Designing a nanobody against an EthD family reductase

The surface that the nanobody covered on its target, an EthD family reductase, lay where helices met β-strands. It offered nonpolar side chains, a few charged ones, and backbone groups available for hydrogen bonding.

Target sequence: MGKTYTKRLGILRRKDGLTHEQFVDHWMNRHAPLCMKLPGLRRYSVNLVDRGRFPHFDYDGFSELWFDSEADLTAALQSEEGRTLLADLPNFAKDVSPILSVETQMLWP

Starting nanobody: QLQLVESGGGLVQAGGSMRLSCAASRNIASYNMGWHRQAPGKQRELVAKIYLESTNYADSVKGRFTISRDNTKNTVYLQMNSLKVEDTAVYYCAALLDVGLPEYWGQGTQVTVSS

Structure prediction before any mutation:
Amino acid sequence: MGKTYTKRLGILRRKDGLTHEQFVDHWMNRHAPLCMKLPGLRRYSVNLVDRGRFPHFDYDGFSELWFDSEADLTAALQSEEGRTLLADLPNFAKDVSPILSVETQMLWP
Amino acid sequence: QLQLVESGGGLVQAGGSMRLSCAASRNIASYNMGWHRQAPGKQRELVAKIYLESTNYADSVKGRFTISRDNTKNTVYLQMNSLKVEDTAVYYCAALLDVGLPEYWGQGTQVTVSS
């Protein structure tokens, strides 16, 4: 039986008025470092959608955050680090769809 | 703890306009903010919501209602135009920071639309 995590997906649309390059730069160099400070964060990835190859997908990318439990996720989001992270979203995102899931690792290195 | 206080409700004639305000006790820039309403004998329903640059409206109010916010005043507004008797309800302000966290609610303000 694989290890399970609570996973938060954040599915983002780029803020109007930003170029793709500005959006990626802010996400990678400003937002992601804030996310890496979250207490209890076990794993973290940022996924940029190739809109040219997938023009029917309305979103520009998504983040994946892993925690040991939903309680750990909610504590992280309520922390000073979490509030700072969420306060940065208006600087580069026009819309964010947050999703919780439970991940079961079926094949994992 | 986030506290929300609604104001601006009252009696208005059909076809009229009214603006509701929701004052928050702290900065709301990162919150998903919304207006809900509950008519007598009915379940509470979402009317409008605003999160970041995005707004969303119930079909019954599209084109007539506008949600907006002023983050410097920690206030969310609902501008209601072309009011109908069917819009009569208690209107509630709600705030949610993120999935899995508690939702905060105001105590509501009565809107009564007379024919």
């Amino acid at each position: 039986m694989g290890k399970t995590y609570t996973k938060r997906l954040g599915i983002l649309r780029r803020k109007d008025g930003l170029t793709h390059e500005q959006f990626v730069d802010h996400w990678m160099n400003r937002h992601a470092p804030l996310c890496m400070k979250l207490p209890g964060l076990r794993r973290y990835s940022v996924n940029l959608v190739d809109r040219g190859r997938f023009p029917h997908f309305d979103y520009d990318g998504f983040s994946e955050l892993w925690f040991d439990s939903e309680a750990d996720l909610t504590a992280a989001l309520q922390s000073e680090e979490g509030r700072t992270l969420l306060a940065d979203l208006p600087n580069f995102a026009k819309d964010v769809s947050p999703i919780l899931s439970v991940e079961t690792q079926m094949l994992w290195p | 703890q986030l506290q929300l206080v609604e104001s601006g409700g009252g009696l208005v004639q059909a076809g009229g306009s009214m603006r509701l305000s929701c004052a928050a006790s702290r900065n709301i820039a990162s919150y998903n903010m919304g207006w809900h309403r509950q008519a007598p004998g009915k379940q509470r329903e979402l009317v409008a919501k605003i999160y970041l640059e995005s707004t969303n409206y119930a079909d019954s109010v599209k084109g007539r209602f506008t949600i907006s916010r002023d983050n410097t005043k920690n206030t969310v507004y609902l501008q209601m135009n072309s009011l109908k008797v069917e819009d009569t309800a208690v209107y509630y302000c709600a705030a949610l920071l993120d999935v899995g966290l508690p939702e905060y609610w105001g105590q509501g303000t009565q809107v009564t639309v007379s024919s």

All structures and binding effects described here, however reasonable they look, were computed and not measured. Residues are numbered sequentially along each chain, not by an antibody scheme.

In the starting model, the binder's CDR2 lay along the target from L89 to V96, while S30 of CDR1 reached the helical target residue L86. CDR3 spanned target residues T74, L77, Q78 and L86 on the helical side and R8, P98 and L100 on the strands. Each mutant was made from the best design so far, the incumbent, and compared with it.

After A29R in CDR1, the binder showed parity in predicted affinity with the incumbent. Alanine had only grazed target P90, whereas arginine lay against it and hydrogen-bonded to target N91. It also brought a positive charge near target K15, which may have offset those gains. The replacement was not kept.

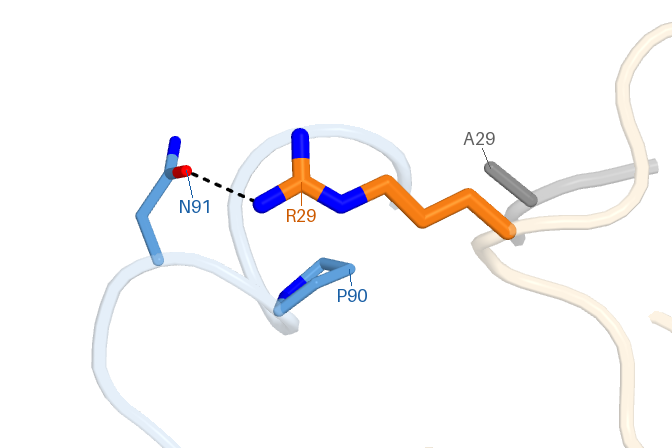
A29R beside target P90 and N91, with the old side chain in gray, the new one in orange and target residues in blue. Throughout, dashed lines are the polar contacts of just the one model drawn; the text goes by what most predictions agree on, which may be fewer bonds.

The D98G mutant, altered in CDR3, was predicted to bind far more weakly and was discarded. Aspartate had formed a salt bridge with target R8 and rested against L77 and L86. Glycine has no side chain to do either, and it makes a loop more flexible. Both effects could have contributed, but the mutant gave no reliable structure to inspect.

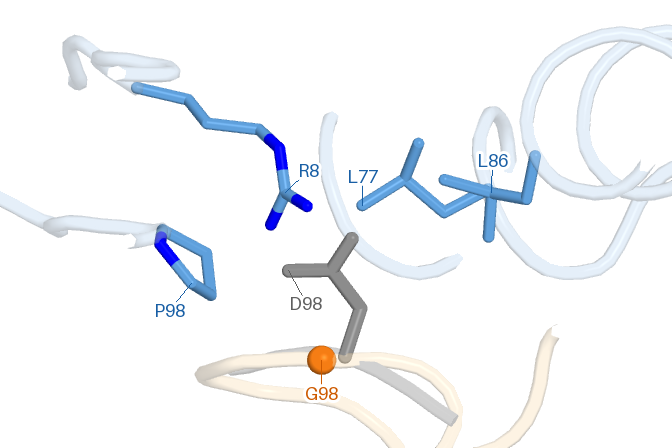
D98G with target R8, L77, L86 and P98.

With S30G in CDR1, computed affinity held, and the incumbent stayed. Serine's hydrogen bond to the backbone of target L86 gave way to faint contact with L86, A87 and P90. Elsewhere, binder R26 and A29 gained contact with target R83 and A87, respectively, while binder S54 lost its hold on target K94 and D95. These shifts may have balanced out.

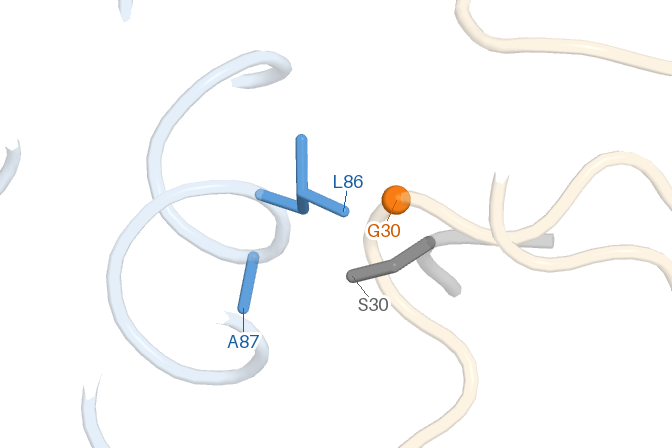
S30G next to target L86 and A87.

S54D in CDR2 was predicted to impair binding and was dropped. Serine had hydrogen-bonded to the backbone of target K94 and touched D95. Aspartate cannot donate such a bond and would put a negative charge beside the acidic D95. That explanation remained an inference, since the mutant could not be placed with confidence.

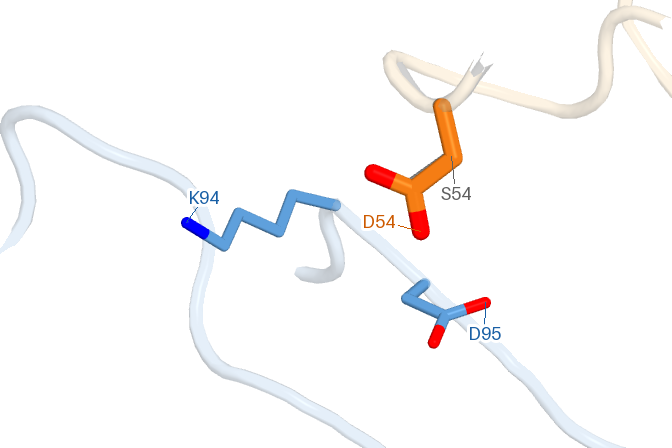
S54D with target K94 and D95.

After S54Y, the binder showed a large loss in predicted affinity relative to the incumbent, so serine stayed. Again the binding geometry was uncertain. Tyrosine retains a hydroxyl but carries it at the end of a bulky ring, which probably could not fit where serine had met target K94 and D95.

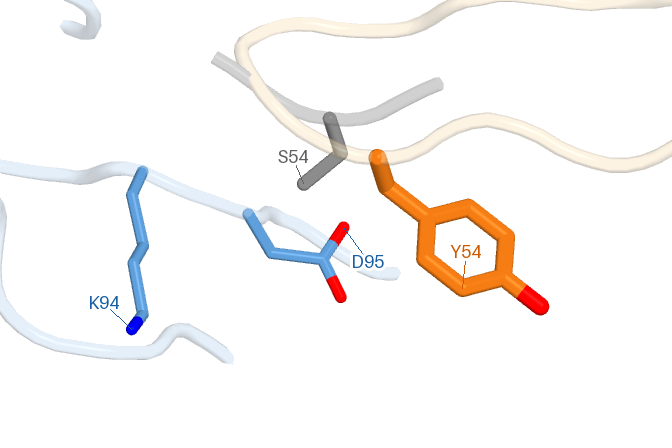
S54Y with target K94 and D95.

All told, the N32R mutant, altered in CDR1, was predicted to bind more strongly and became the incumbent. Asparagine had made no consistent contact with the target. The longer arginine hydrogen-bonded to the backbone of target V96 and lay against P98. Its reach apparently outweighed both its proximity to the positive target R8 and the loss of contact between binder L52 and target V96.

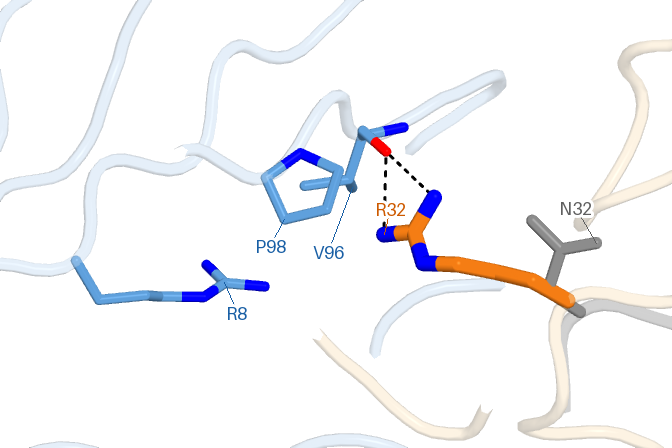
N32R among target R8, V96 and P98.

As a result of D98W in CDR3, predicted affinity fell sharply, and aspartate was retained. Tryptophan could not reproduce the salt bridge to target R8, and its large ring may have crowded the space beside target L77, which aspartate had touched. No dependable model of the complex emerged to separate the effects of charge and size.

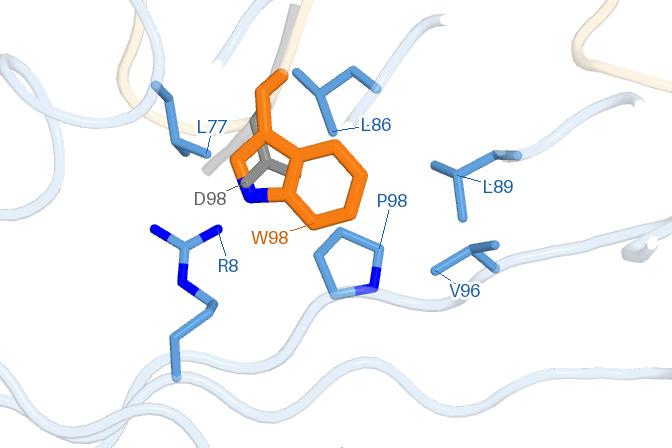
D98W amid target R8, L77, L86, L89, V96 and P98.

V99I in CDR3 probably made no difference to modelled binding and was not adopted. Valine and isoleucine both sat against target P98 and L100. Both are nonpolar and β-branched, and the additional carbon found no new partner, suggesting that valine already covered this patch adequately.

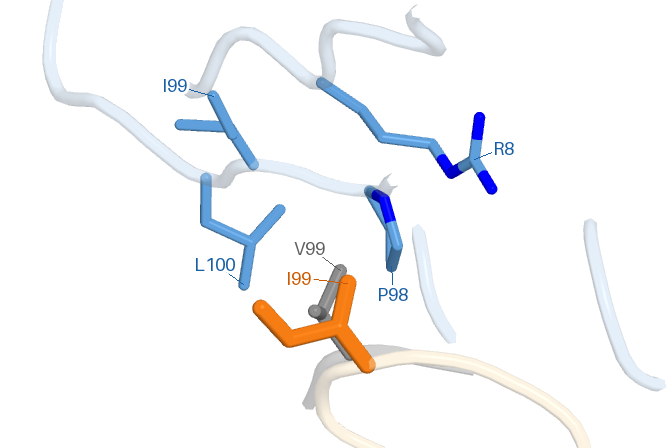
V99I near target R8, P98, I99 and L100.

After R32Y in CDR1, the binder was level with the incumbent in predicted affinity. Tyrosine preserved the hydrogen bond to the backbone of target V96 and the contact with P98, without placing a positive charge near target R8. Arginine's charge therefore seemed to be neither essential nor a serious burden. Arginine remained.

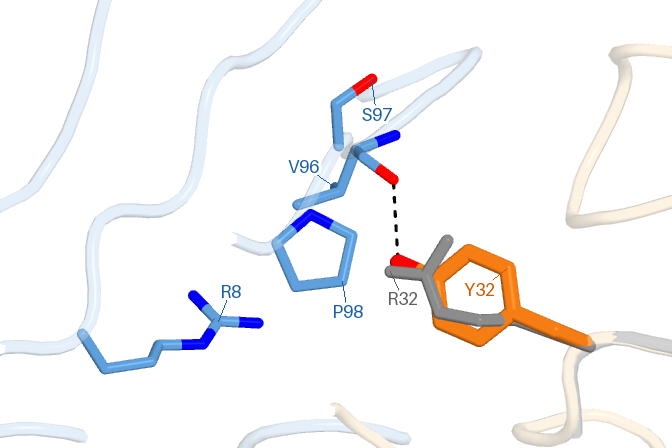
R32Y with target R8, V96, S97 and P98.

The D98E mutant was expected to bind more weakly and was set aside. Glutamate kept the salt bridge to target R8 and the contact with L77, and also touched P98, but the neighbouring binder residue V99 lost contact with target L100. The extra methylene may have displaced CDR3. Side-chain length thus appeared to matter here as well as charge.

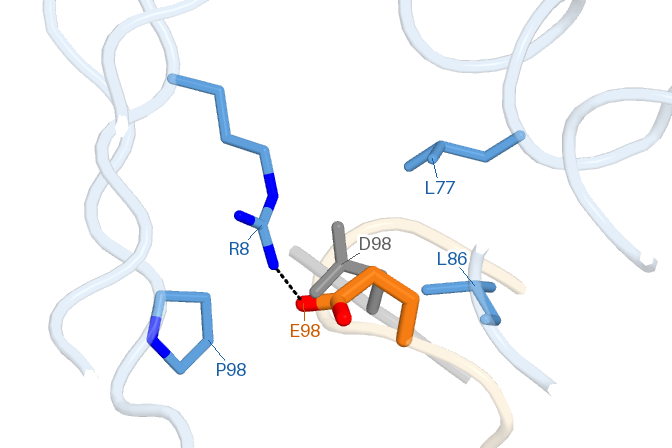
D98E with target R8, L77, L86 and P98.

With L97F in CDR3, modelled affinity held steady. Leucine had rested on target L86, and the larger phenylalanine also reached target L77 and R83. The helical surface evidently had room for a ring, though the contacts did not explain why the wider coverage brought no benefit. Leucine was kept.

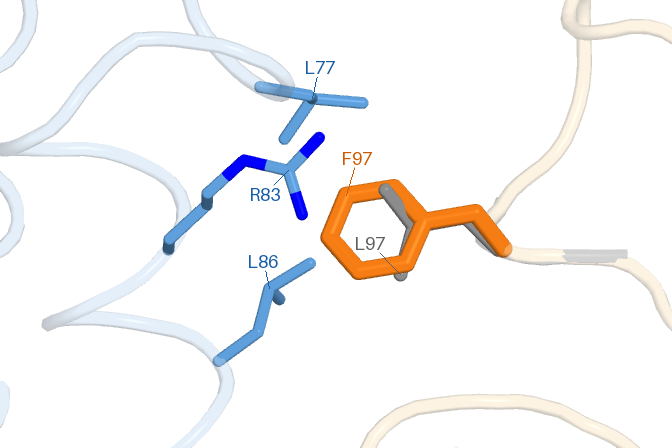
L97F beside target L77, R83 and L86.

L52N in CDR2 was predicted to improve binding, and it joined N32R in the incumbent. Leucine had lain against target L89, P90, A93, K94 and D95. Asparagine still touched P90 and K94, and it hydrogen-bonded to the target backbone at P90 and A93. A small amide plausibly suited this turn of the chain because it could satisfy backbone groups that leucine merely covered.

Other contacts shifted too. Binder S54 exchanged its hydrogen bond to the target K94 backbone for one to D95. Binder Y51 gained contact with target D95, and binder D98 with target L86, while binder L101 lost target T74. The gain may have drawn on this wider adjustment.

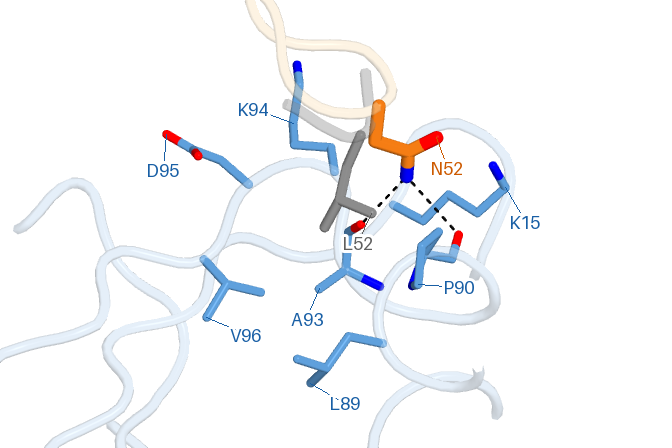
L52N among target K15, L89, P90, A93, K94, D95 and V96.

After A29R was made in this new background, the binder showed a gain in predicted affinity over the incumbent, and the replacement was carried forward. As before, arginine turned alanine's glancing contact with target P90 into fuller packing and hydrogen-bonded to N91, despite the nearby target K15. This time it also bonded to the backbone of target A87, which may have tipped the balance. A replacement that had been neutral thus became useful once N32R and L52N were present.

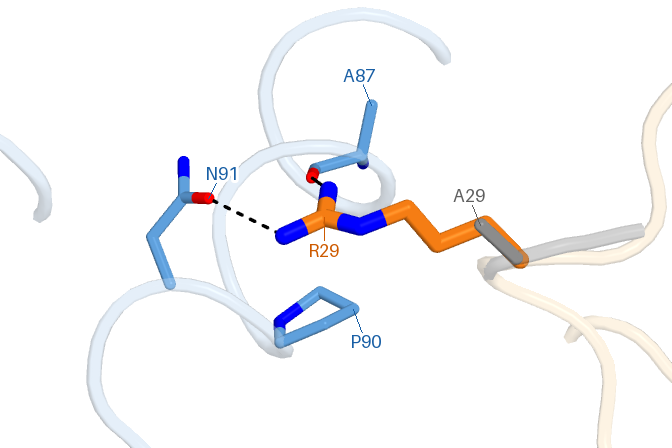
A29R with target A87, P90 and N91.

All told, the L101I mutant, altered in CDR3, was computed to bind far more weakly and was rejected. Leucine had fitted against the helical target residues L77 and Q78, whereas isoleucine only brushed E70 and T74. The two side chains are isomers, so shape was the likely cause: branching closer to the backbone may have prevented the same fit against the helix.

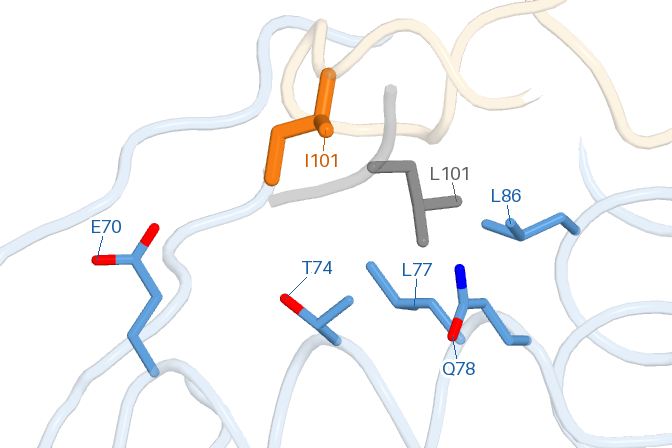
L101I alongside target E70, T74, L77, Q78 and L86.

As a result of Y51H in CDR2, predicted affinity decreased greatly, and tyrosine stayed. Histidine kept the contacts with target D95 and V96 and even added a hydrogen bond to the V96 backbone. However, binder N52 lost its bond to the target P90 backbone, and binder E53 no longer packed against target D16 and K94. The smaller ring may have let the loop settle in a less favorable position.

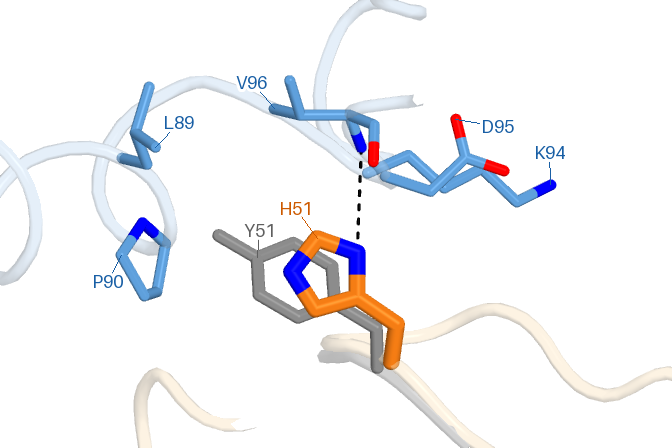
Y51H with target L89, P90, K94, D95 and V96.

G100V in CDR3 probably left computed binding unchanged and was not retained. Glycine had made a hydrogen bond from its backbone to target T74. Valine instead lay against target E70, L73, T74 and L100, apparently trading the polar contact for packing of similar worth.

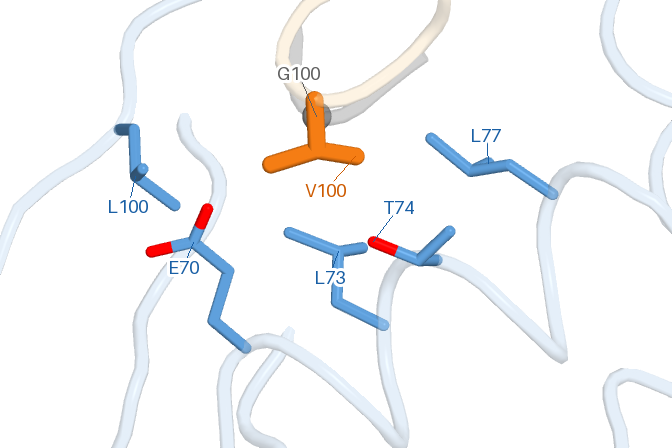
G100V among target E70, L73, T74, L77 and L100.

After Y51I in CDR2, the binder showed a steep loss in predicted affinity, and the incumbent stood. Isoleucine touched target D95 but, unlike tyrosine, missed V96. As with histidine, binder N52 lost its bond to the target P90 backbone and binder E53 lost contact with target D16. Similar damage from such different side chains suggested that tyrosine helped position its neighbours.

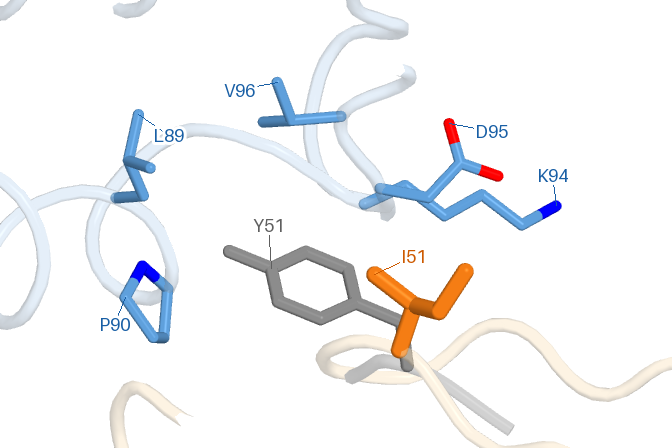
Y51I with target L89, P90, K94, D95 and V96.

The R32M mutant, altered in CDR1, was predicted to bind no differently, so arginine stayed. Methionine only skimmed target V96, giving up the backbone hydrogen bond and the contact with P98, and binder E53 lost packing against target K15 and K94. Removing the positive charge near target R8 may have compensated, though the contacts did not fully explain the tie. The hydrogen bond, at least, seemed dispensable in this background.

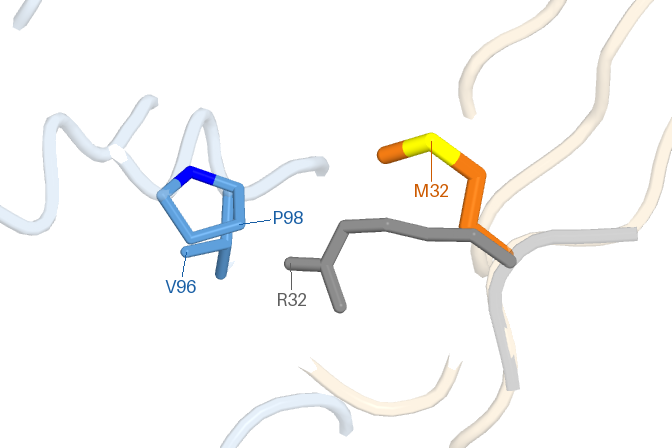
R32M beside target V96 and P98.

The best design overall carried A29R, N32R and L52N, and it was predicted to bind far more strongly than the starting nanobody, with a confidently modelled interface.

Final nanobody: QLQLVESGGGLVQAGGSMRLSCAASRNIRSYRMGWHRQAPGKQRELVAKIYNESTNYADSVKGRFTISRDNTKNTVYLQMNSLKVEDTAVYYCAALLDVGLPEYWGQGTQVTVSS

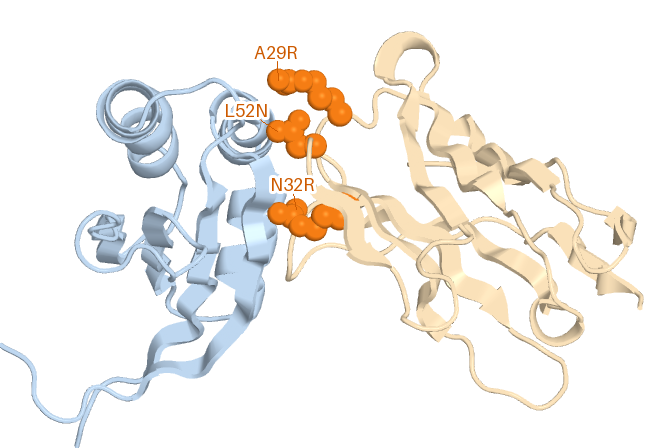
The whole final complex, with the target in pale blue, the binder in pale orange and the side chains from A29R, N32R and L52N as orange spheres.

Taken together, the predictions favored a binder that held this target through both CDR3 and CDR2. In CDR3, they called for a short acidic side chain at position 98, facing target R8, and for leucine at 101, against target L77 and Q78. The nearby positions were more forgiving, accepting leucine or phenylalanine at 97, valine or isoleucine at 99, and glycine or valine at 100.

In CDR2, they favored tyrosine at 51 against target D95 and V96, asparagine at 52 to bond with the target backbone at P90 and A93, and a small, neutral serine at 54 beside target D95. In CDR1, arginine at 29 helped near target A87, P90 and N91, but only in the improved background. Position 32 did better with arginine than with asparagine, and tyrosine or methionine served about as well as arginine, pointing to size more than charge.

The predictions argued against removing, lengthening or bulking up the binder's aspartate at 98, placing an acid or a large ring at 54, exchanging the tyrosine at 51 for something smaller, and moving the branch of the leucine at 101. Neither chemical similarity nor an added contact guaranteed a favorable prediction, so each replacement had to be read together with its effect on the rest of the loop.